User: The target is Cmr5, a protein of the type III-B CRISPR system, here from Saccharopolyspora, and the binder is a 65-residue minibinder.
Target sequence: MTQRIDQELAVTAATALRDVEIGPELLSVLRSLPVLIHNNGLVMASTYLLSKADKAHDDDRHWRVARTILTEAARVIQLDPRDRPLDILDQLSGTDGTKYAVAQRRAQELATWLSRVGSAKAAETSS
Starting binder: DDLEELEEMKEDARKFIRILRKWYRRVRRSGEVSPSGRRMFRYLMKVYIDLAEEVEREIEERRRR

Predicted starting complex, target first:
Amino acid sequence: MTQRIDQELAVTAATALRDVEIGPELLSVLRSLPVLIHNNGLVMASTYLLSKADKAHDDDRHWRVARTILTEAARVIQLDPRDRPLDILDQLSGTDGTKYAVAQRRAQELATWLSRVGSAKAAETSS
Amino acid sequence: DDLEELEEMKEDARKFIRILRKWYRRVRRSGEVSPSGRRMFRYLMKVYIDLAEEVEREIEERRRR
Repeated sequence: MTQRIDQELAVTAATALRDVEIGPELLSVLRSLPVLIHNNGLVMASTYLLSKADKAHDDDRHWRVARTILTEAARVIQLDPRDRPLDILDQLSGTDGTKYAVAQRRAQELATWLSRVGSAKAAETSS
Repeated sequence: DDLEELEEMKEDARKFIRILRKWYRRVRRSGEVSPSGRRMFRYLMKVYIDLAEEVEREIEERRRR
């Protein structure tokens, strides 16, 4: 991975979490996310996050993490933009295996940055 | 409109079910499904099937009013 891509993913992760409180539940999700994608794939991991989202609250943290991951995955393989994570999942489920693998690898890289940023933010607020 | 929101929730749940089923068939053919992956698939299918059924019951209840 080039140094420019790493910097972009770090910025994306920091932006996604800038105004988000990192409590123990969210931190646990962020720390497990790279492994979740690795073991179950992007579609299953993202659907799992969405299943945890509290539909009664507009600013659900699981929903935001899922949207962030799915948006970057779709962007890297140049899918048409979609606002809803469900619509992005629909696009990805129809994507050929080669493109899907690229999208999943990028999502996993971003998940690693989300884990790093989330851990740093959690340590900062707990002090 | 409450009914409109419920109908959308039902359609979304059904769409999740279709996506999951399509994806699971694909990964099964590749032989890449672990026991934990099978458990995750069954869990998620139950979540959205139950949601679709719950939402449908609420829609029917509201239409009777």
How does this starting design sit on the target, and how firm is that picture?

Expert: The structures and the binding outcomes are all computed estimates, and nothing here has been measured. In the model, the binder lays its first two helices across a mostly helical face of the target. On helix 1, F16, I19, L20 and W23 cover a greasy strip including the target's V43, T47, L50, L86 and L89. Around that strip, binder D12 pairs with target R84, K15 with target D87 and D90, and R26 hydrogen-bonds to the backbone of target S93 and T95. On helix 2, M40, F41, Y43, L44 and Y48 lie against target M44, Y48, T47 and S51. This design is the first reference.

User: Take the mutant W23F plus M40W. What do the old residues do, and what happens?

Expert: W23 on helix 1 packs against target V43 and Y100, while M40 on helix 2 packs against target M44 and Y48. By the score, the double mutant is far inferior, so the reference stays. F23 still reaches V43 and Y100 and adds L92 and S93; W40 moves off M44 towards target L36 and N40. Perhaps the bulkier W40 fits poorly, but the two substitutions can't be separated here.

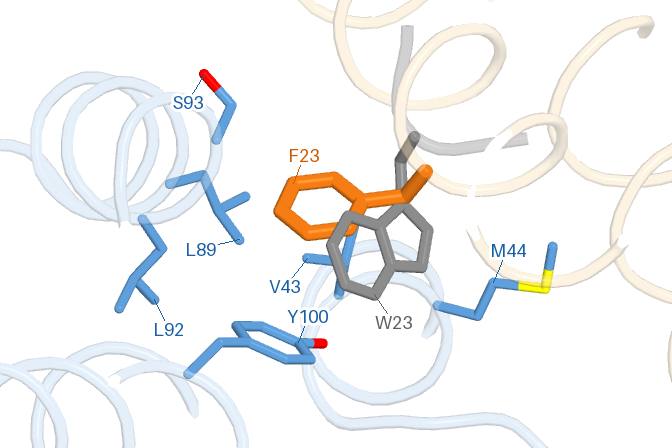
W23F in close-up, with the old side chain gray, the new one orange and target residues, including V43, L92, S93 and Y100, blue. Only one of the repeated predictions is pictured each time, with dashes for its possible hydrogen bonds; some don't hold up in repeat predictions, and the text doesn't count them.

User: With the starting design still the reference, what about I19Q?

Expert: I19 sits mid-helix 1, packed on target L89 and against D90. This mutant is predicted to bind much more weakly and is dropped. Q19 settles into no reliable position in the model. A likely reason is polarity: glutamine is a poor replacement for a greasy side chain beside a leucine.

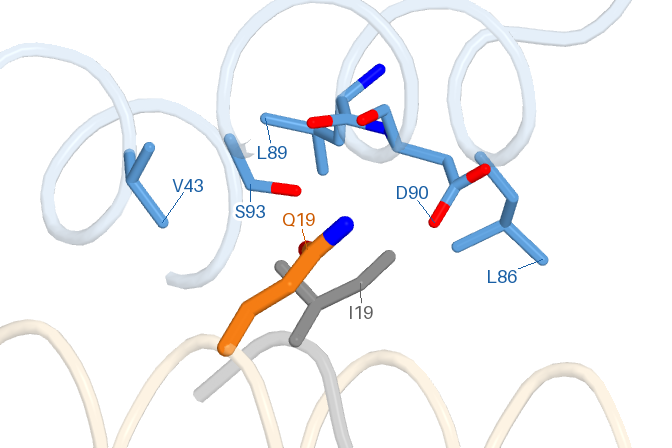
I19Q beside target residues L86, L89 and D90.

User: Next come F16L and R26F together. What is at stake?

Expert: F16 fills a space between target T47, L50 and L86, and R26, further along helix 1, hydrogen-bonds to the backbone of target S93 and T95. Together the substitutions are expected to hurt badly, and the reference is unchanged. L16 keeps only L86, and F26 holds no lasting contact with the target. The smaller L16 probably covers less greasy surface, and F26 can't replace arginine's hydrogen bonds, though the pair doesn't show which loss matters more.

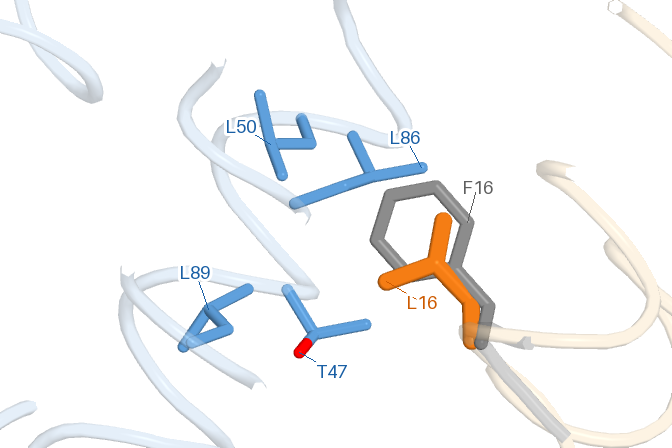
F16L beside target residues T47, L50, L86 and L89.

User: Now helix 2, against the same reference: Y48R.

Expert: Y48 packs on target T47 and S51 and hydrogen-bonds to the backbone of S51. The arginine mutant is far inferior by the score, and is not kept. Yet R48 has visible partners: a hydrogen bond to target S51 and a salt bridge with target D54. What it lacks is the aromatic packing on T47, and binder Y43 also loses its contact with target Y48. The new charge pairing seems not to make up for that.

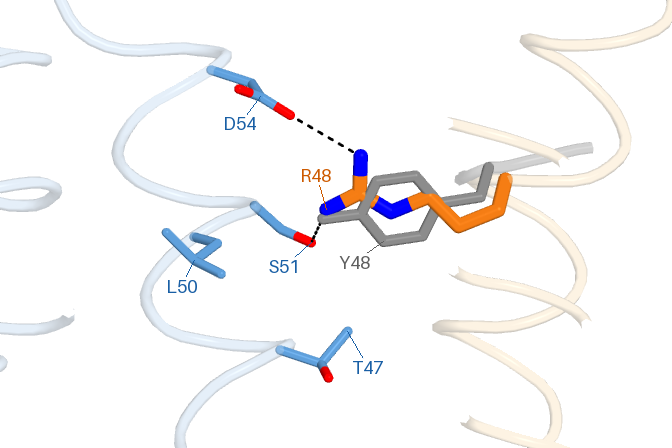
Y48R beside target residues T47, S51 and D54.

User: Back to position 19. If glutamine is too polar, how does I19Y do?

Expert: The residue being replaced is again the isoleucine against target L89 and D90. Tyrosine, too, is predicted to bind far more weakly, so I19 remains. Y19 finds no dependable placement. Since this side chain is large and aromatic, size may be the problem here, where polarity was the likelier one for glutamine.

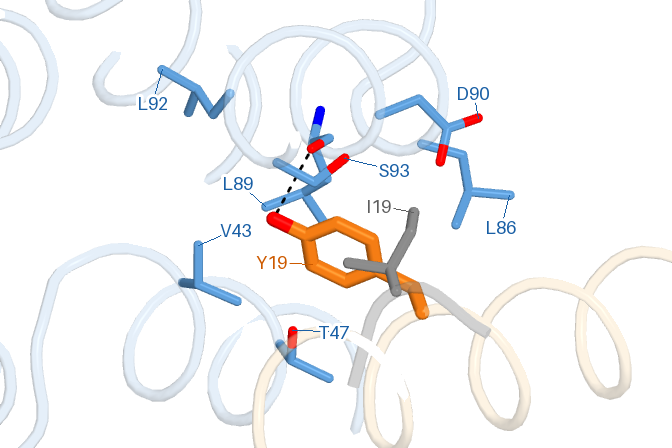
I19Y beside target residues L86, L89, D90 and S93.

User: And D12N, which is almost the same size as the original?

Expert: D12, near the start of helix 1, forms a salt bridge with target R84 and packs on target L86. Small as the change looks, the mutant is expected to hurt a great deal, and it is rejected. N12 still touches L86 and still hydrogen-bonds to R84. The negative charge is what has gone, which suggests that a charged partner for this arginine matters.

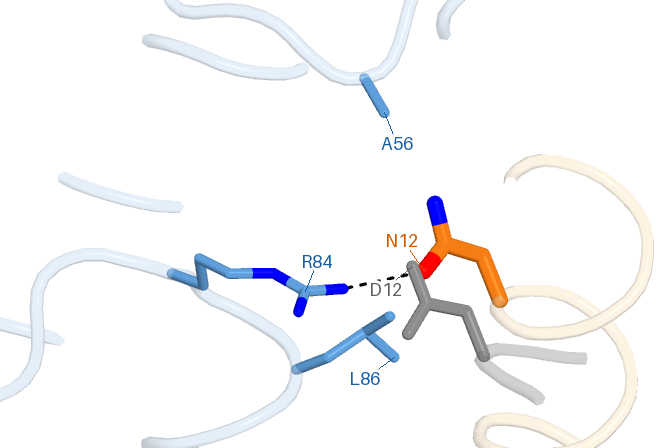
D12N beside target residues R84 and L86.

User: L20M swaps one greasy residue for another. What does L20 touch in the reference?

Expert: It packs on target T47 from the middle of helix 1. The methionine mutant is inferior by a wide margin, leaving the reference where it is. Oddly, M20 keeps T47 and adds target M44, while binder I19 gains a contact with target L86. The contacts don't explain this result.

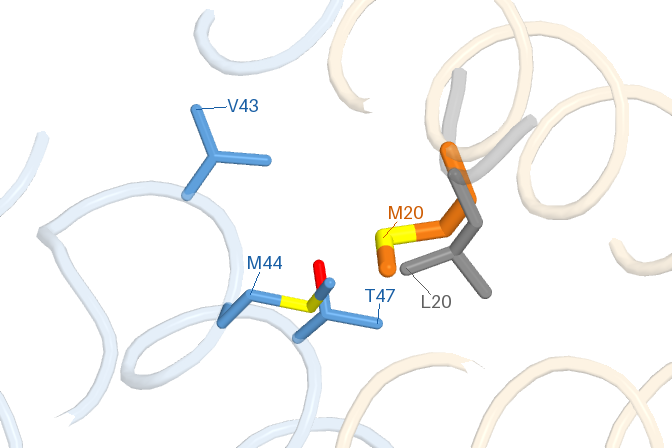
L20M beside target residues M44 and T47.

User: Then a pair, one on each helix: K15Q and L44K.

Expert: K15 forms salt bridges with target D87 and D90 and also lies on L86; L44 packs on target T47 and Y48. The double mutant is predicted to bind much more weakly, so neither substitution is carried forward. Neither Q15 nor K44 has a trustworthy position. Plausibly, one change removes a charge that faces two acids and the other puts a charge among packed side chains, but their shares can't be told apart.

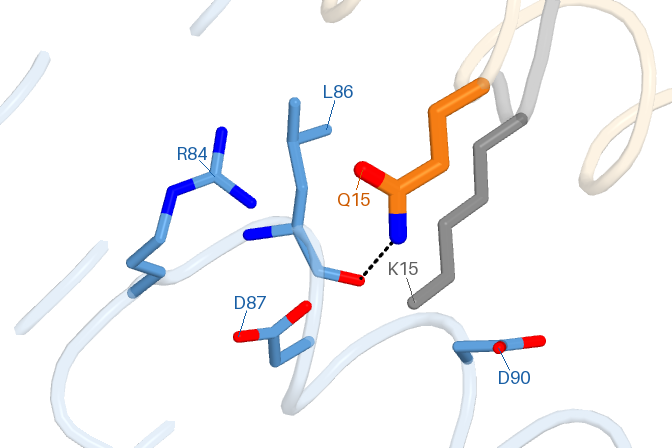
K15Q beside target residues L86, D87 and D90.

User: Position 48 again, this time keeping an aromatic ring: Y48W.

Expert: The tyrosine's roles are packing on target T47 and S51 and hydrogen-bonding to the backbone of S51. Tryptophan is expected to hurt, plainly though less drastically than arginine does, and the reference holds. W48 packs more widely, on target T47, L50, S51 and K55, but the hydrogen bond is gone. Losing it may cost more than the extra packing returns.

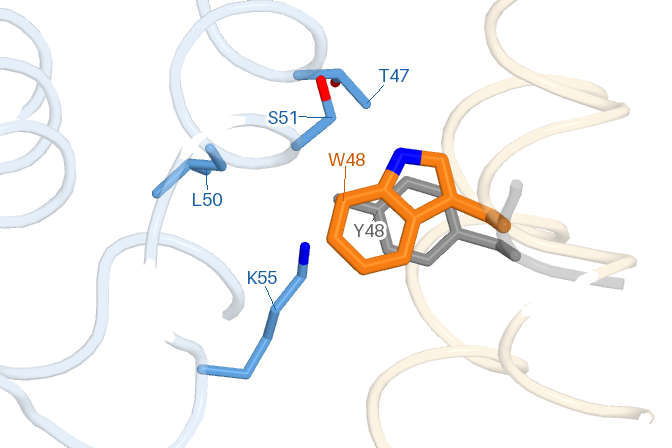
Y48W beside target residues T47, L50, S51 and K55.

User: What of R26F with L44M?

Expert: R26 holds the backbone of target S93 and T95, and L44 packs on target T47 and Y48. By the score this mutant is far inferior, and it is set aside. F26 and M44 on the binder both lack a settled pose. The loss of arginine's hydrogen bonds is a reasonable suspect, but L44M is never tried alone, so its effect stays unknown.

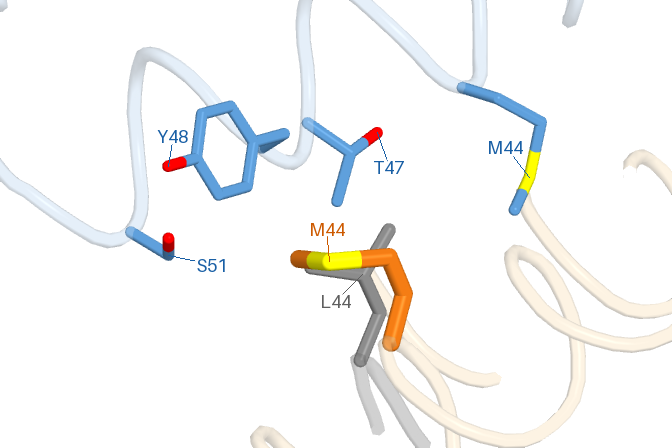
L44M beside target residues T47, Y48 and S51.

User: Another pair on helix 2: Y43G and Y48E.

Expert: Y43 packs on target Y48, while the binder's own Y48 covers target T47 and S51 and bonds to the backbone of S51. The pair is predicted to bind far more weakly; both tyrosines stay. Neither G43 nor E48 keeps a reliable contact. Two aromatic side chains vanish at once, which probably strips away much of the packing, though the blame can't be divided.

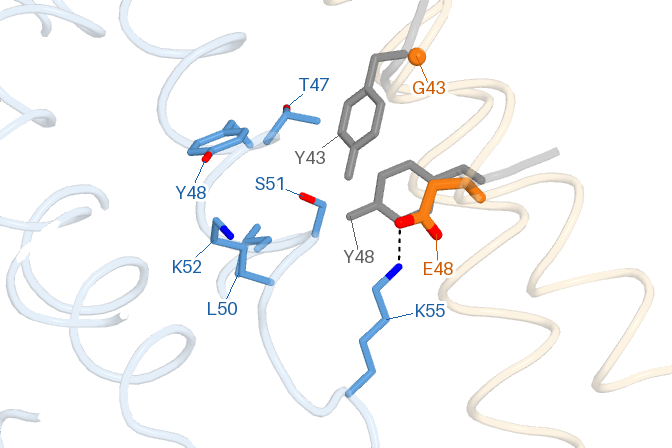
Y43G and Y48E beside target residues T47, Y48, S51 and K55.

User: The reference is still the starting design, then. What does W23Y do to it?

Expert: W23 packs on target V43 and Y100. The tyrosine mutant is superior by the score, a clear gain, and becomes the new reference. Y23 keeps both contacts, adds target M44, and hydrogen-bonds to the backbone of target N40; binder K22 also gains a contact with target S93. The likely benefit is a ring that still packs but now carries a polar group.

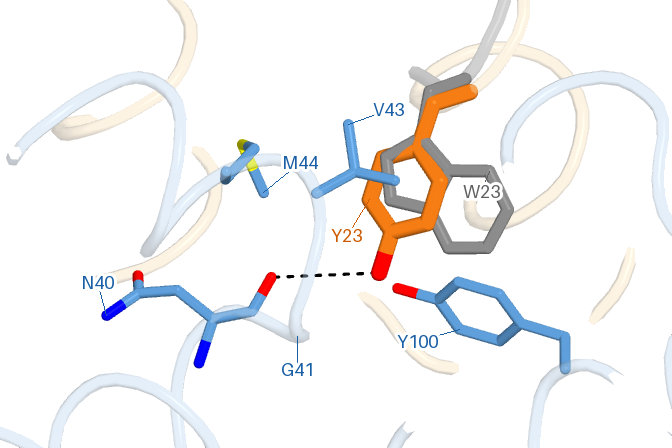
W23Y beside target residues N40, V43, M44 and Y100.

User: So Y23 is now in place. On that background, what about E8D with F16L?

Expert: E8 only grazes target R84, whereas F16 packs on target T47, L50, L86 and L89. This mutant is expected to hurt, and the reference with Y23 stands. D8 has no lasting contact, and L16 again keeps only L86. As before, lost packing at 16 is the probable cause, but here too F16L comes with a partner.

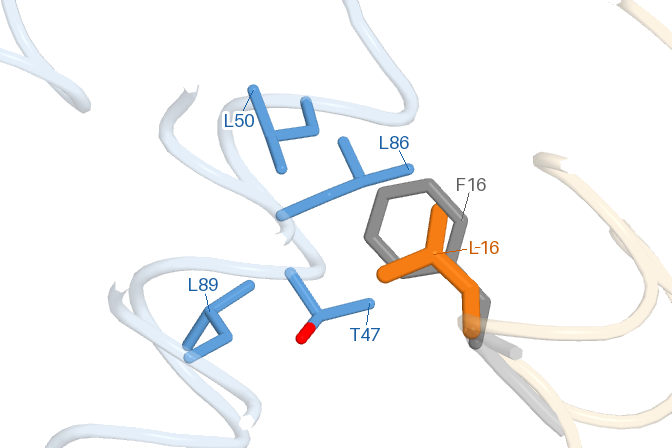
F16L, on the background with Y23, beside target residues T47, L50, L86 and L89.

User: And M9V?

Expert: M9, on helix 1, has no steady contact with the target. The mutant is predicted to bind about as tightly as the reference, so it isn't adopted. V9 makes no steady contact either, which fits the lack of any real change.

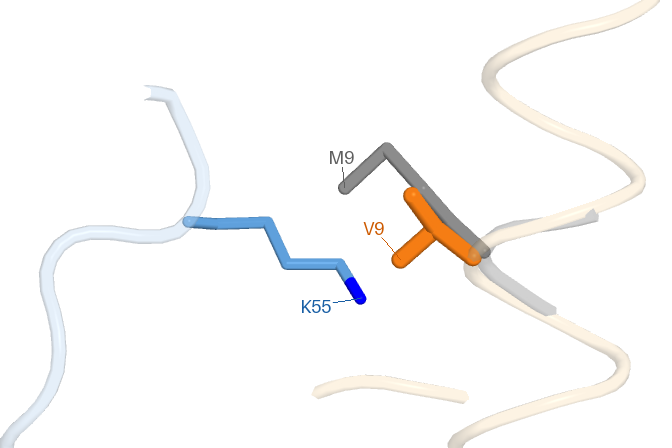
M9V, with the nearby target residue K55.

User: Two small residues at the start of helix 2 come next: S36Q and G37Q.

Expert: S36 lies at the edge of target N39 and N40, and G37 is only just within reach of target N40 and M44. Together, the glutamines are predicted to bind more tightly, a clear step up, and both join Y23 in the reference. Q36 packs on and hydrogen-bonds to target N39, and Q37 packs on M44. Longer side chains probably reach what the small ones could not, though neither is tested alone.

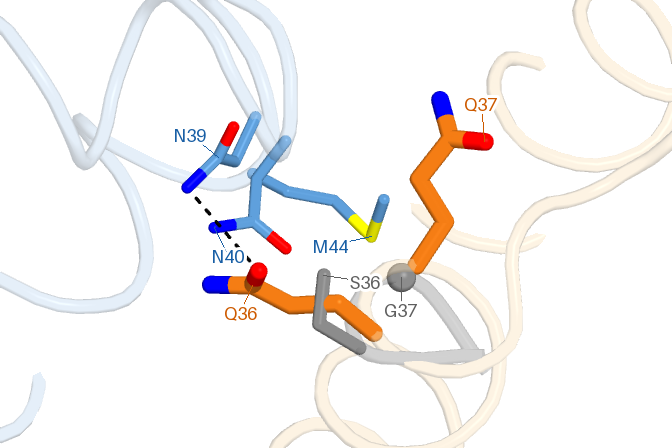
S36Q and G37Q beside target residues N39, N40 and M44.

User: Against that reference, with Y23, Q36 and Q37, how does Y23F plus Y48W fare?

Expert: Y23 packs on target V43, M44 and Y100 and bonds to the backbone of N40; Y48 packs on T47 and S51 and bonds to the backbone of S51. The double mutant is inferior by the score, and the reference is kept. F23 packs on V43, L92, S93 and Y100, and W48 on T47, L50 and S51, but both hydrogen bonds disappear. That shared loss is the likeliest reason. Y48W also scores worse alone, so the part played by Y23F is uncertain.

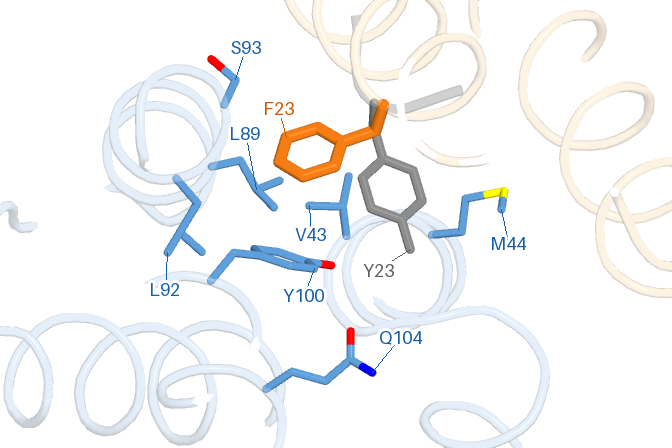
Y23F beside target residues V43, L92, S93 and Y100.

User: Which design ends up on top?

Expert: The one carrying W23Y, S36Q and G37Q, which is predicted to bind far more tightly than the starting design.
Final binder: DDLEELEEMKEDARKFIRILRKYYRRVRRSGEVSPQQRRMFRYLMKVYIDLAEEVEREIEERRRR

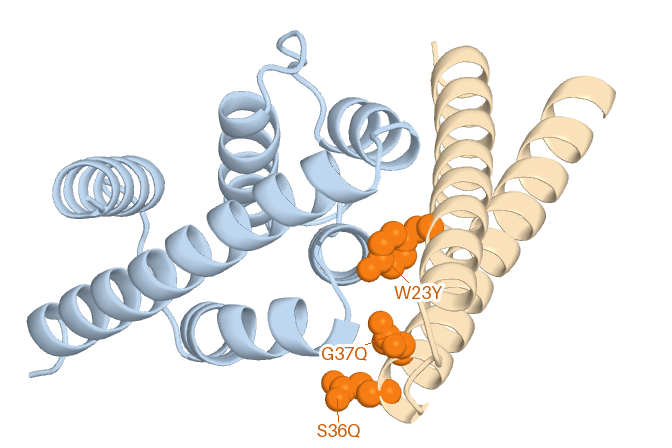
The whole complex, target pale blue and binder pale orange, with the changed side chains Y23, Q36 and Q37 as orange spheres.

User: What does this target want from a binder?

Expert: The predictions favor a greasy core on helix 1 with polar and charged contacts around it. At 19, isoleucine is preferred over both a polar and a bulky aromatic side chain. Leucine is preferred at 20, for reasons the contacts don't show. Phenylalanine at 16 looks valuable against target T47, L50, L86 and L89, though leucine there is only tried alongside other changes.

Charge should match the target: an acid at 12 for R84 and, less certainly, a lysine at 15 for D87 and D90. Arginine at 26 probably earns its place through the backbone of S93 and T95, but it too is only replaced in pairs.

Tyrosine suits 23 and 48, where it can pack and also hydrogen-bond to the target's backbone. At 48, arginine and tryptophan each do worse alone. Glutamines at 36 and 37 help as a pair, by reaching N39 and M44.

What the predictions advise against is trading a hydrogen bond for more surface, dropping a charge that faces an opposite one, or counting contacts as proof of a gain: L20M adds some and still falls far behind.